Biochemist: The target is the molybdopterin synthase sulfur carrier subunit from Pseudomonadota.

Target sequence: MDIKVRYFASMRDRMGRAEETVTVERDGITVEELWRQVAGGQEMPPNLLIAVNMEYTDASRQLKSGDEVAFFPPVTGG

Starting nanobody, numbered sequentially: QVQLVESGGGMVQPGGSLRLSCAASGFTYAYSIDSWVRRAPGKGPEWVSTIIDNGEGPSYAESVEGRFTISRDNAKNTLYLQMNSLKPEDTALYYCAKMIRGYTGELTSYWGQGTQVTVSS

This is the structural model for those sequences.
Amino acid sequence: MDIKVRYFASMRDRMGRAEETVTVERDGITVEELWRQVAGGQEMPPNLLIAVNMEYTDASRQLKSGDEVAFFPPVTGG
Amino acid sequence: QVQLVESGGGMVQPGGSLRLSCAASGFTYAYSIDSWVRRAPGKGPEWVSTIIDNGEGPSYAESVEGRFTISRDNAKNTLYLQMNSLKPEDTALYYCAKMIRGYTGELTSYWGQGTQVTVSS
Repeated sequence: MDIKVRYFASMRDRMGRAEETVTVERDGITVEELWRQVAGGQEMPPNLLIAVNMEYTDASRQLKSGDEVAFFPPVTGG
Repeated sequence: QVQLVESGGGMVQPGGSLRLSCAASGFTYAYSIDSWVRRAPGKGPEWVSTIIDNGEGPSYAESVEGRFTISRDNAKNTLYLQMNSLKPEDTALYYCAKMIRGYTGELTSYWGQGTQVTVSS
């Protein structure tokens, strides 16, 4: 299944790209599992803002084909 | 109590322009992430553009970059999408989406009802 991933604001710089399409072997992978696939060994930031289809969610959200995942940097100072 | 109301859609010929508005009312938040998302006939939602409340520059889907401009008027609490050089493939129902963070840290997402844009001869 294919998942579109988008990186916003400073996440674009951190990841080195604005977007990508990720092909995964099964439905139902979580956002956290997706992160491990795209992040090259980086830990998921503890205050990372996550959206699926432009609705806030968390790293345990299970994904299906056609979902679009968005990562935004934390807002509060730090 | 909170409302997002899109307007500005309509019928236009290819090459034309439209300006969409999304008026927000009743919201209290520390910041927001504002987006336009569209749904073409027979297709799922497609992200179009996002602007963040903190002043970071807007971002756009590749299919609209250079033709569409997202902006905010904070005094009117209104989100805009200026659409130029419209093509038939831009025909869709356009929604505004507001993802907010409250002053106590709560995260909430809202959608408007959509405004139709139709590009045809």

Structural biologist: Every structure and outcome here is computed, and none is measured.

Biochemist: What does Y31Q/S109I do to the nanobody?

Structural biologist: Y31 in CDR1 rests on target V75, and S109 in CDR3 hydrogen-bonds to the backbone of target Y56. The mutant underperforms the start in silico and cannot be placed reliably. Isoleucine lacks serine's hydroxyl and glutamine lacks tyrosine's ring, so either loss may matter.

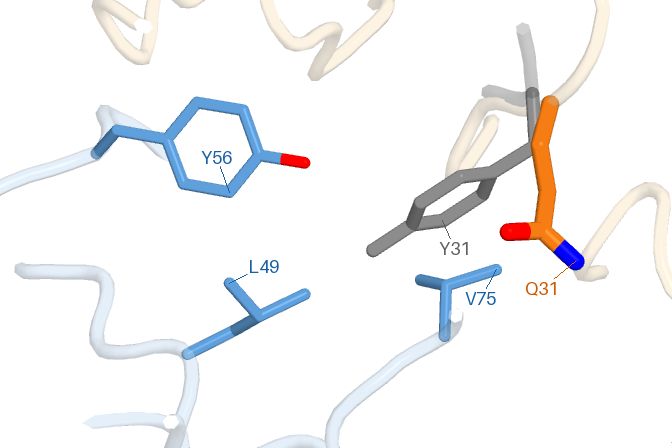
Y31Q is overlaid on the earlier pose near target L49, Y56 and V75, with the old side chain gray, the new orange and the target blue. The close-ups each come from a single predicted structure, whose polar contacts are dashed; the text follows the consensus of the predictions, so the two can differ.

Biochemist: And G55D/S109T, again from the start?

Structural biologist: G55 in CDR2 has no stable contact, while S109 makes that backbone bond. Predicted binding is improved, making this the running best. D55 grazes target A9; T109 keeps the bond and also meets target E55. Threonine's extra methyl may add packing, though either edit could be responsible.

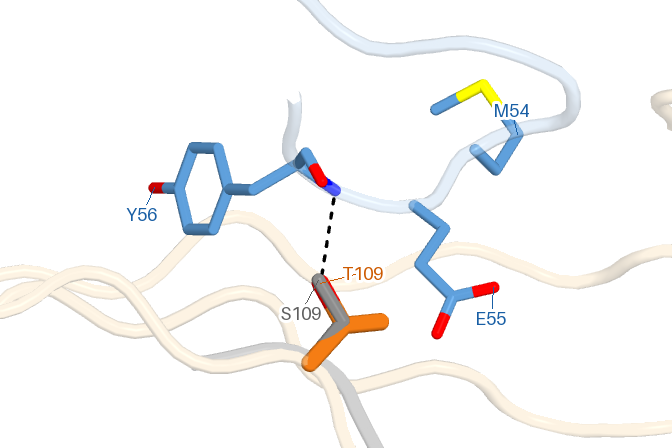
S109T is shown with target M54, E55 and Y56.

Biochemist: What about I33V?

Structural biologist: I33 in CDR1 lies against target F72. Predicted binding is reduced. Valine still reaches F72, and binder W111 gains a hydrogen bond to target E55, but binder T109 loses its bond to target Y56. A shorter side chain may shift how the nanobody sits.

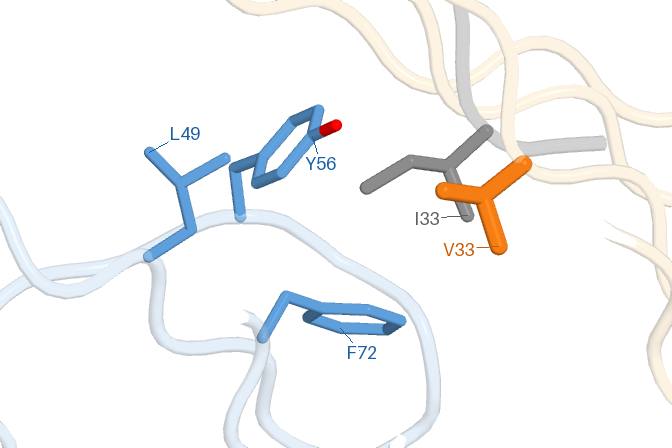
I33V is shown with target L49, Y56 and F72.

Biochemist: How does I100F fare?

Structural biologist: I100 in CDR3 only brushes target Y56. This mutant underperforms the running best in silico. Phenylalanine makes equally marginal contact, so the contacts don't explain the drop.

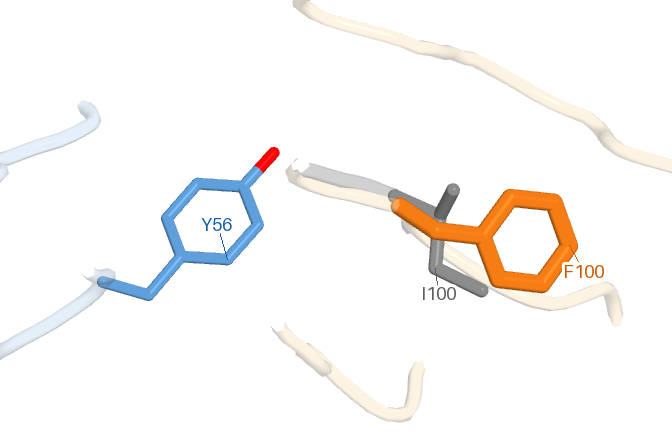
I100F appears beside target Y56.

Biochemist: What happens with Y31L?

Structural biologist: It replaces the ring resting on target V75, and predicted binding is reduced. Leucine hardly reaches V75, and binder M99 loses target A51, although binder W111 bonds to target E55. Tyrosine's length and broad face probably suit this spot better.

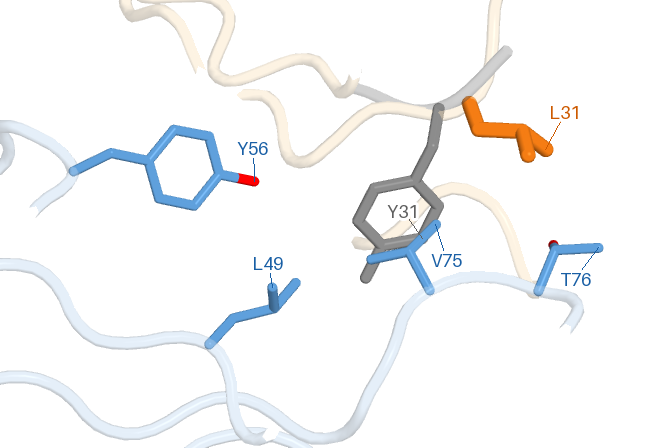
Y31L appears with target L49, Y56, V75 and T76.

Biochemist: And I100V/T109S?

Structural biologist: I100 skims target Y56, while T109 touches target E55 and bonds to the Y56 backbone. Predicted binding is essentially unchanged, so the running best stays. Both new residues keep those contacts, though binder S59 loses target F8. The hydroxyl at 109 may matter more than the methyl.

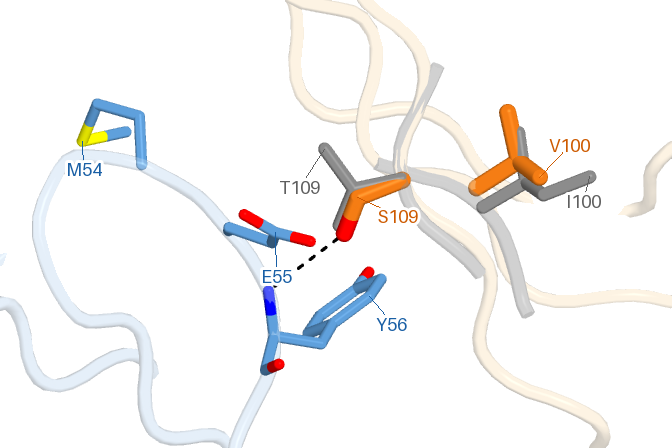
I100V/T109S is drawn with target M54, E55 and Y56.

Biochemist: What comes of M99A/I100W?

Structural biologist: M99 in CDR3 nestles among target A51, M54, Y56 and F72, whereas I100 just grazes Y56. Predicted binding is sharply reduced, and no dependable pose emerges. Alanine probably leaves that hydrophobic patch uncovered, but the bulky tryptophan could also contribute.

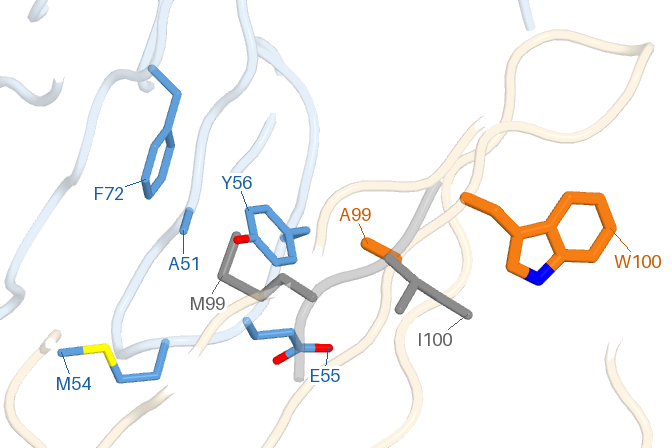
M99A/I100W is shown with target A51, M54, E55, Y56 and F72.

Biochemist: How about I100V/R101Q?

Structural biologist: Alongside I100's glancing contact, R101 leans on target V75. The mutant outperforms the running best in silico, and both edits carry forward. V100 still skims target Y56, and Q101 still meets V75. An uncharged residue may suit that nonpolar neighbor better, but the contacts are alike and neither edit is isolated.

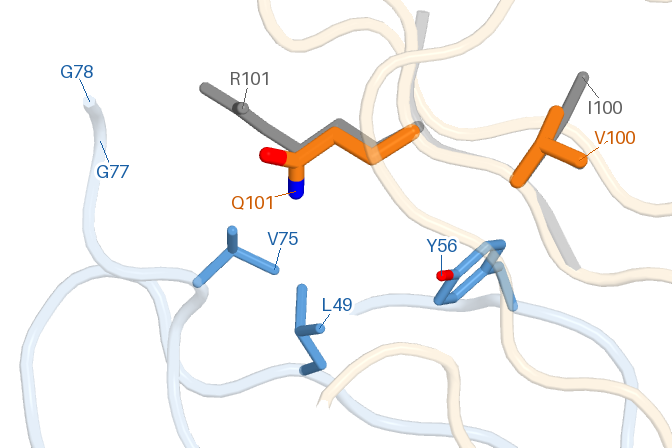
I100V/R101Q appears with target L49, Y56, V75, G77 and G78.

Biochemist: What does I33A/Q101W do?

Structural biologist: I33 contacts target F72, and Q101 contacts target V75. The pair underperforms heavily in silico, with no trustworthy placement. Alanine may be too short to cover F72, tryptophan may crowd its surroundings, or both.

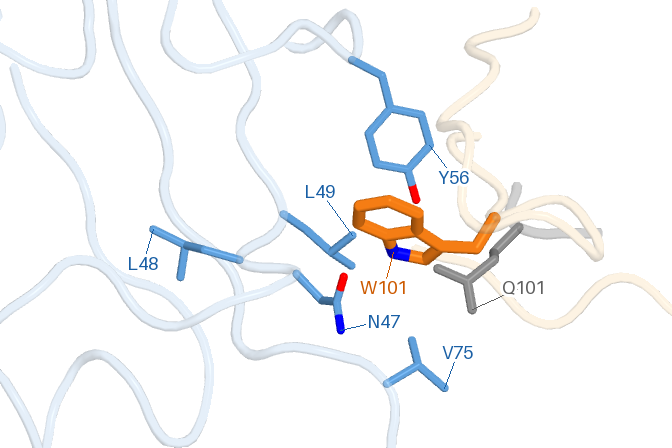
Q101W is overlaid on the earlier pose near target N47, L48, L49, Y56 and V75.

Biochemist: And L107P?

Structural biologist: L107 in CDR3 lies across target L49 and Y56. Predicted binding is greatly reduced. Proline touches both, but binder M99 loses target A51. Proline restricts the backbone and removes an amide hydrogen, so it may distort the loop that positions M99.

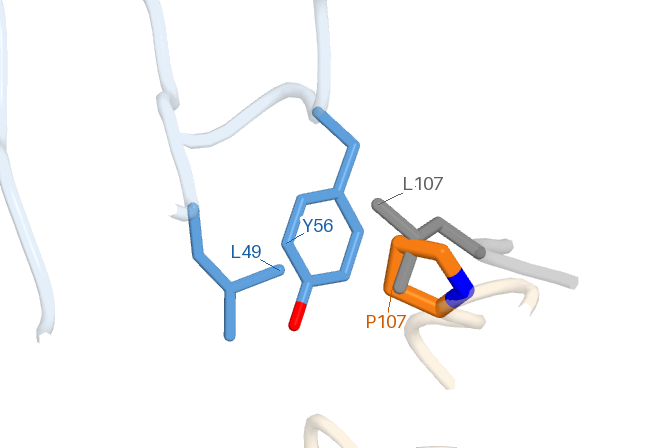
L107P is drawn with target L49 and Y56.

Biochemist: Where does I33L/A97I land?

Structural biologist: I33 sits on target F72, and A97, at the base of CDR3, scarcely reaches target M54. This mutant underperforms by a wide margin in silico. Those contacts persist and binder W111 bonds to target E55, but binder V37, I52 and M99 lose target M54, F72 and A51, respectively. Altered branching or added bulk may disturb the neighboring packing.

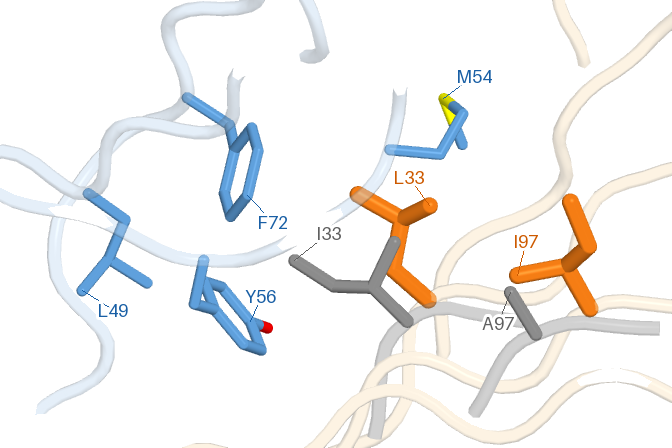
I33L/A97I appears with target L49, M54, Y56 and F72.

Biochemist: What about E56P in the binder's CDR2?

Structural biologist: E56 has no consistent target contact in the running best. Predicted binding is about the same, and the edit isn't kept. Proline finds no steady partner either, though binder I52 picks up target F8. The position seems tolerant, perhaps because it is peripheral.

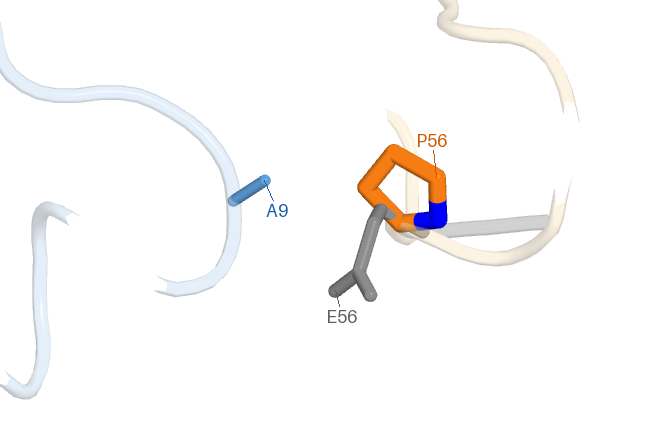
E56P is shown near target A9.

Biochemist: And S59Y?

Structural biologist: S59 in CDR2 touches target F8. Predicted binding is improved, and this becomes the running best. Tyrosine keeps F8, reaches target R12 and hydrogen-bonds to the backbone of target A9; binder S35 also gains target M54. The ring likely adds packing surface while carrying a hydroxyl farther than serine can.

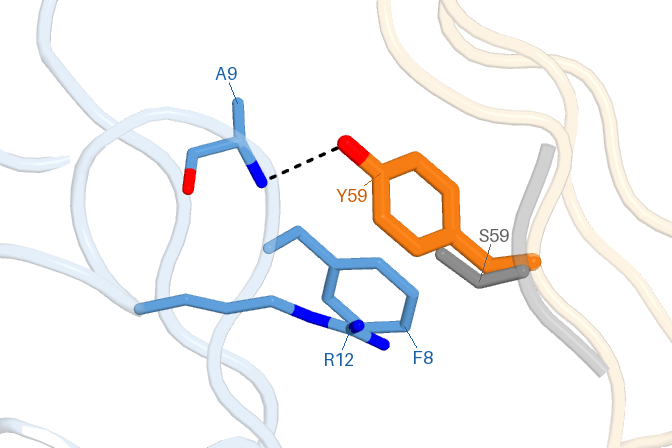
S59Y is drawn with target F8, A9 and R12.

Biochemist: How does I33F compare?

Structural biologist: It replaces the isoleucine against target F72, and predicted binding is much reduced. Phenylalanine still meets F72, but binder I52 loses that residue and binder S35 loses target M54. The larger ring may hold its neighbors away from the target.

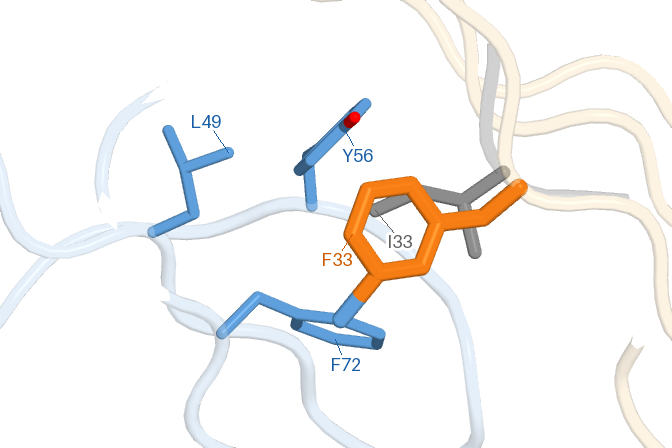
I33F appears with target L49, Y56 and F72.

Biochemist: And the combination I33F/Y59P?

Structural biologist: I33 contacts target F72, while Y59 engages target F8, R12 and the A9 backbone. The mutant strongly underperforms the running best in silico. F33 spreads over target L49, F72 and V75, and binder T109 and W111 gain hydrogen bonds to the target's M54 backbone and E55. However, P59 retains only F8, and binder M99 loses target A51. The added contacts apparently cannot offset a poorer fit and the missing tyrosine.

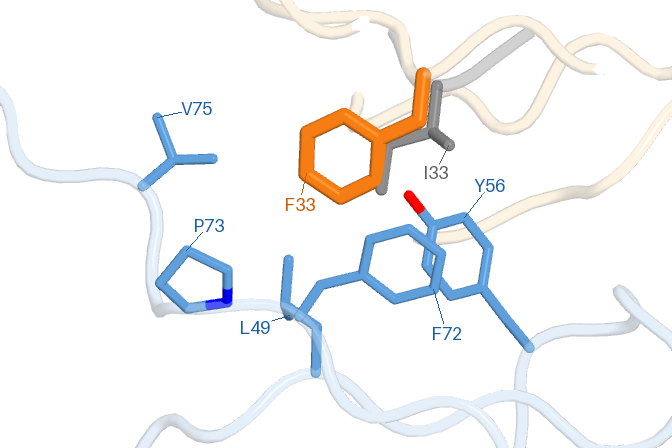
I33F is shown with target L49, Y56, F72, P73 and V75.

Biochemist: What does I33M give?

Structural biologist: Again the isoleucine on target F72 is replaced, and predicted binding is steeply reduced. Methionine touches both F72 and target Y56, so lost contacts don't explain it. Isoleucine's compact, branched shape may brace the site better than a flexible chain.

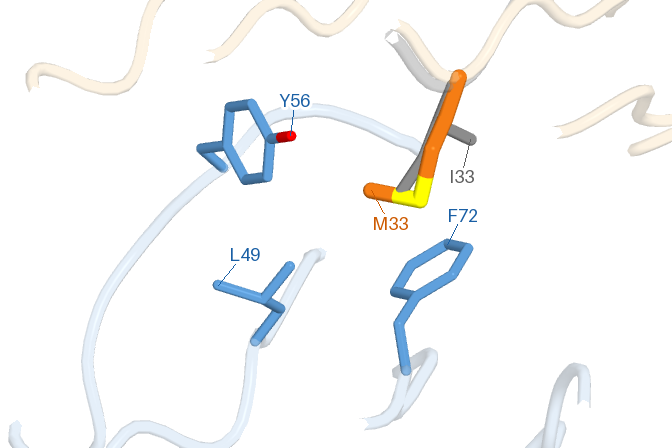
I33M is drawn with target L49, Y56 and F72.

Biochemist: How about Y59L/Q101I?

Structural biologist: Y59 spans target F8, A9 and R12, and Q101 meets target V75. In silico the mutant underperforms severely, and its pose is uncertain. Leucine cannot supply tyrosine's hydrogen bond, a plausible cost that can't be separated from the effect of Q101I.

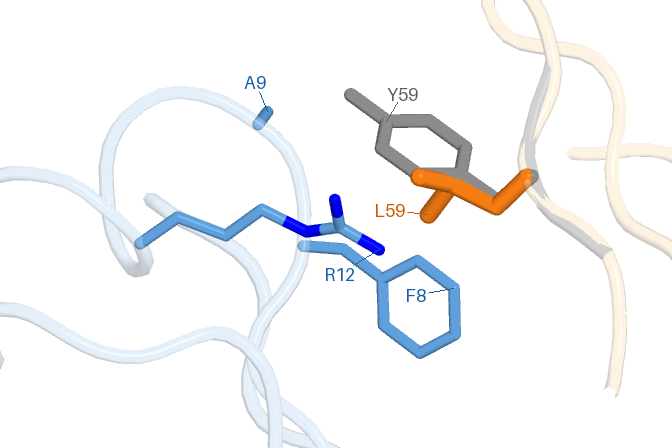
Y59L is overlaid on the earlier pose near target F8, A9 and R12.

Biochemist: And M99I/Q101V?

Structural biologist: M99 contacts target A51, M54, Y56 and F72, and its backbone hydrogen-bonds to Y56; Q101 rests on target V75. Predicted binding is greatly reduced. V101 keeps V75, but I99 touches only Y56 and loses the bond. Isoleucine probably lacks methionine's reach, although Q101V may share the blame.

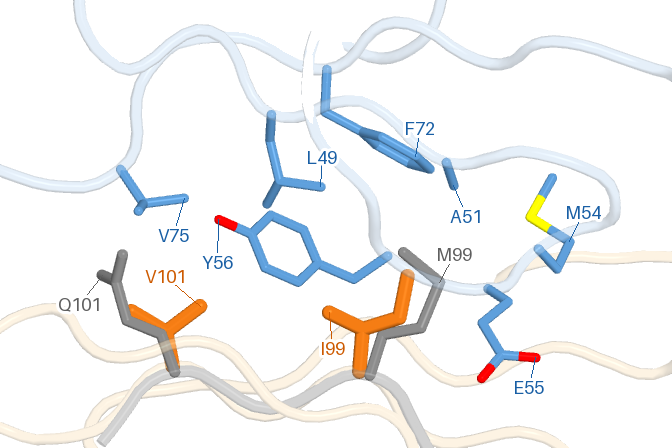
M99I/Q101V appears with target L49, A51, M54, E55, Y56, F72 and V75.

Biochemist: Which design is best overall?

Structural biologist: The one carrying G55D/S59Y/I100V/R101Q/S109T. It far outperforms the start in silico, and its interface is predicted with confidence.

Final sequence: QVQLVESGGGMVQPGGSLRLSCAASGFTYAYSIDSWVRRAPGKGPEWVSTIIDNDEGPYYAESVEGRFTISRDNAKNTLYLQMNSLKPEDTALYYCAKMVQGYTGELTTYWGQGTQVTVSS

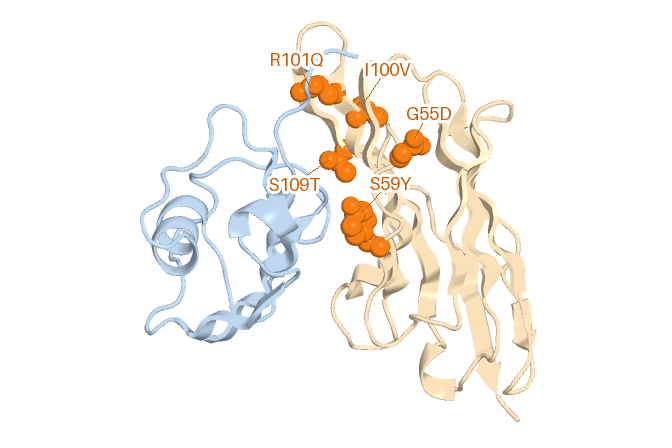
The whole final complex shows the target in pale blue and the binder in pale orange, with side chains that differ from the start as orange spheres.

Biochemist: So what does this target want from a binder?

Structural biologist: The predictions favor closely fitted hydrophobic side chains over the target's L49, A51, M54, Y56 and F72. On the binder, that means a long, flexible methionine at 99, leucine at 107 and specifically isoleucine at 33, where valine, phenylalanine and methionine each do worse. Framework residues V37, W47 and W111 also surround target M54, though no mutant tests them.

Around that core, they favor binder tyrosines at 31, against target V75, and at 59, covering target F8 and R12 while bonding to the A9 backbone. A small hydroxyl residue at binder 109 suits the backbone of target Y56, and valine with glutamine is the preferred pair at binder 100 and 101.

They argue against proline at binder 107, an aromatic ring at 100, and probably shorter side chains at 99. Extra contacts alone are a poor guide, since a residue can touch more of the target while predicted binding falls.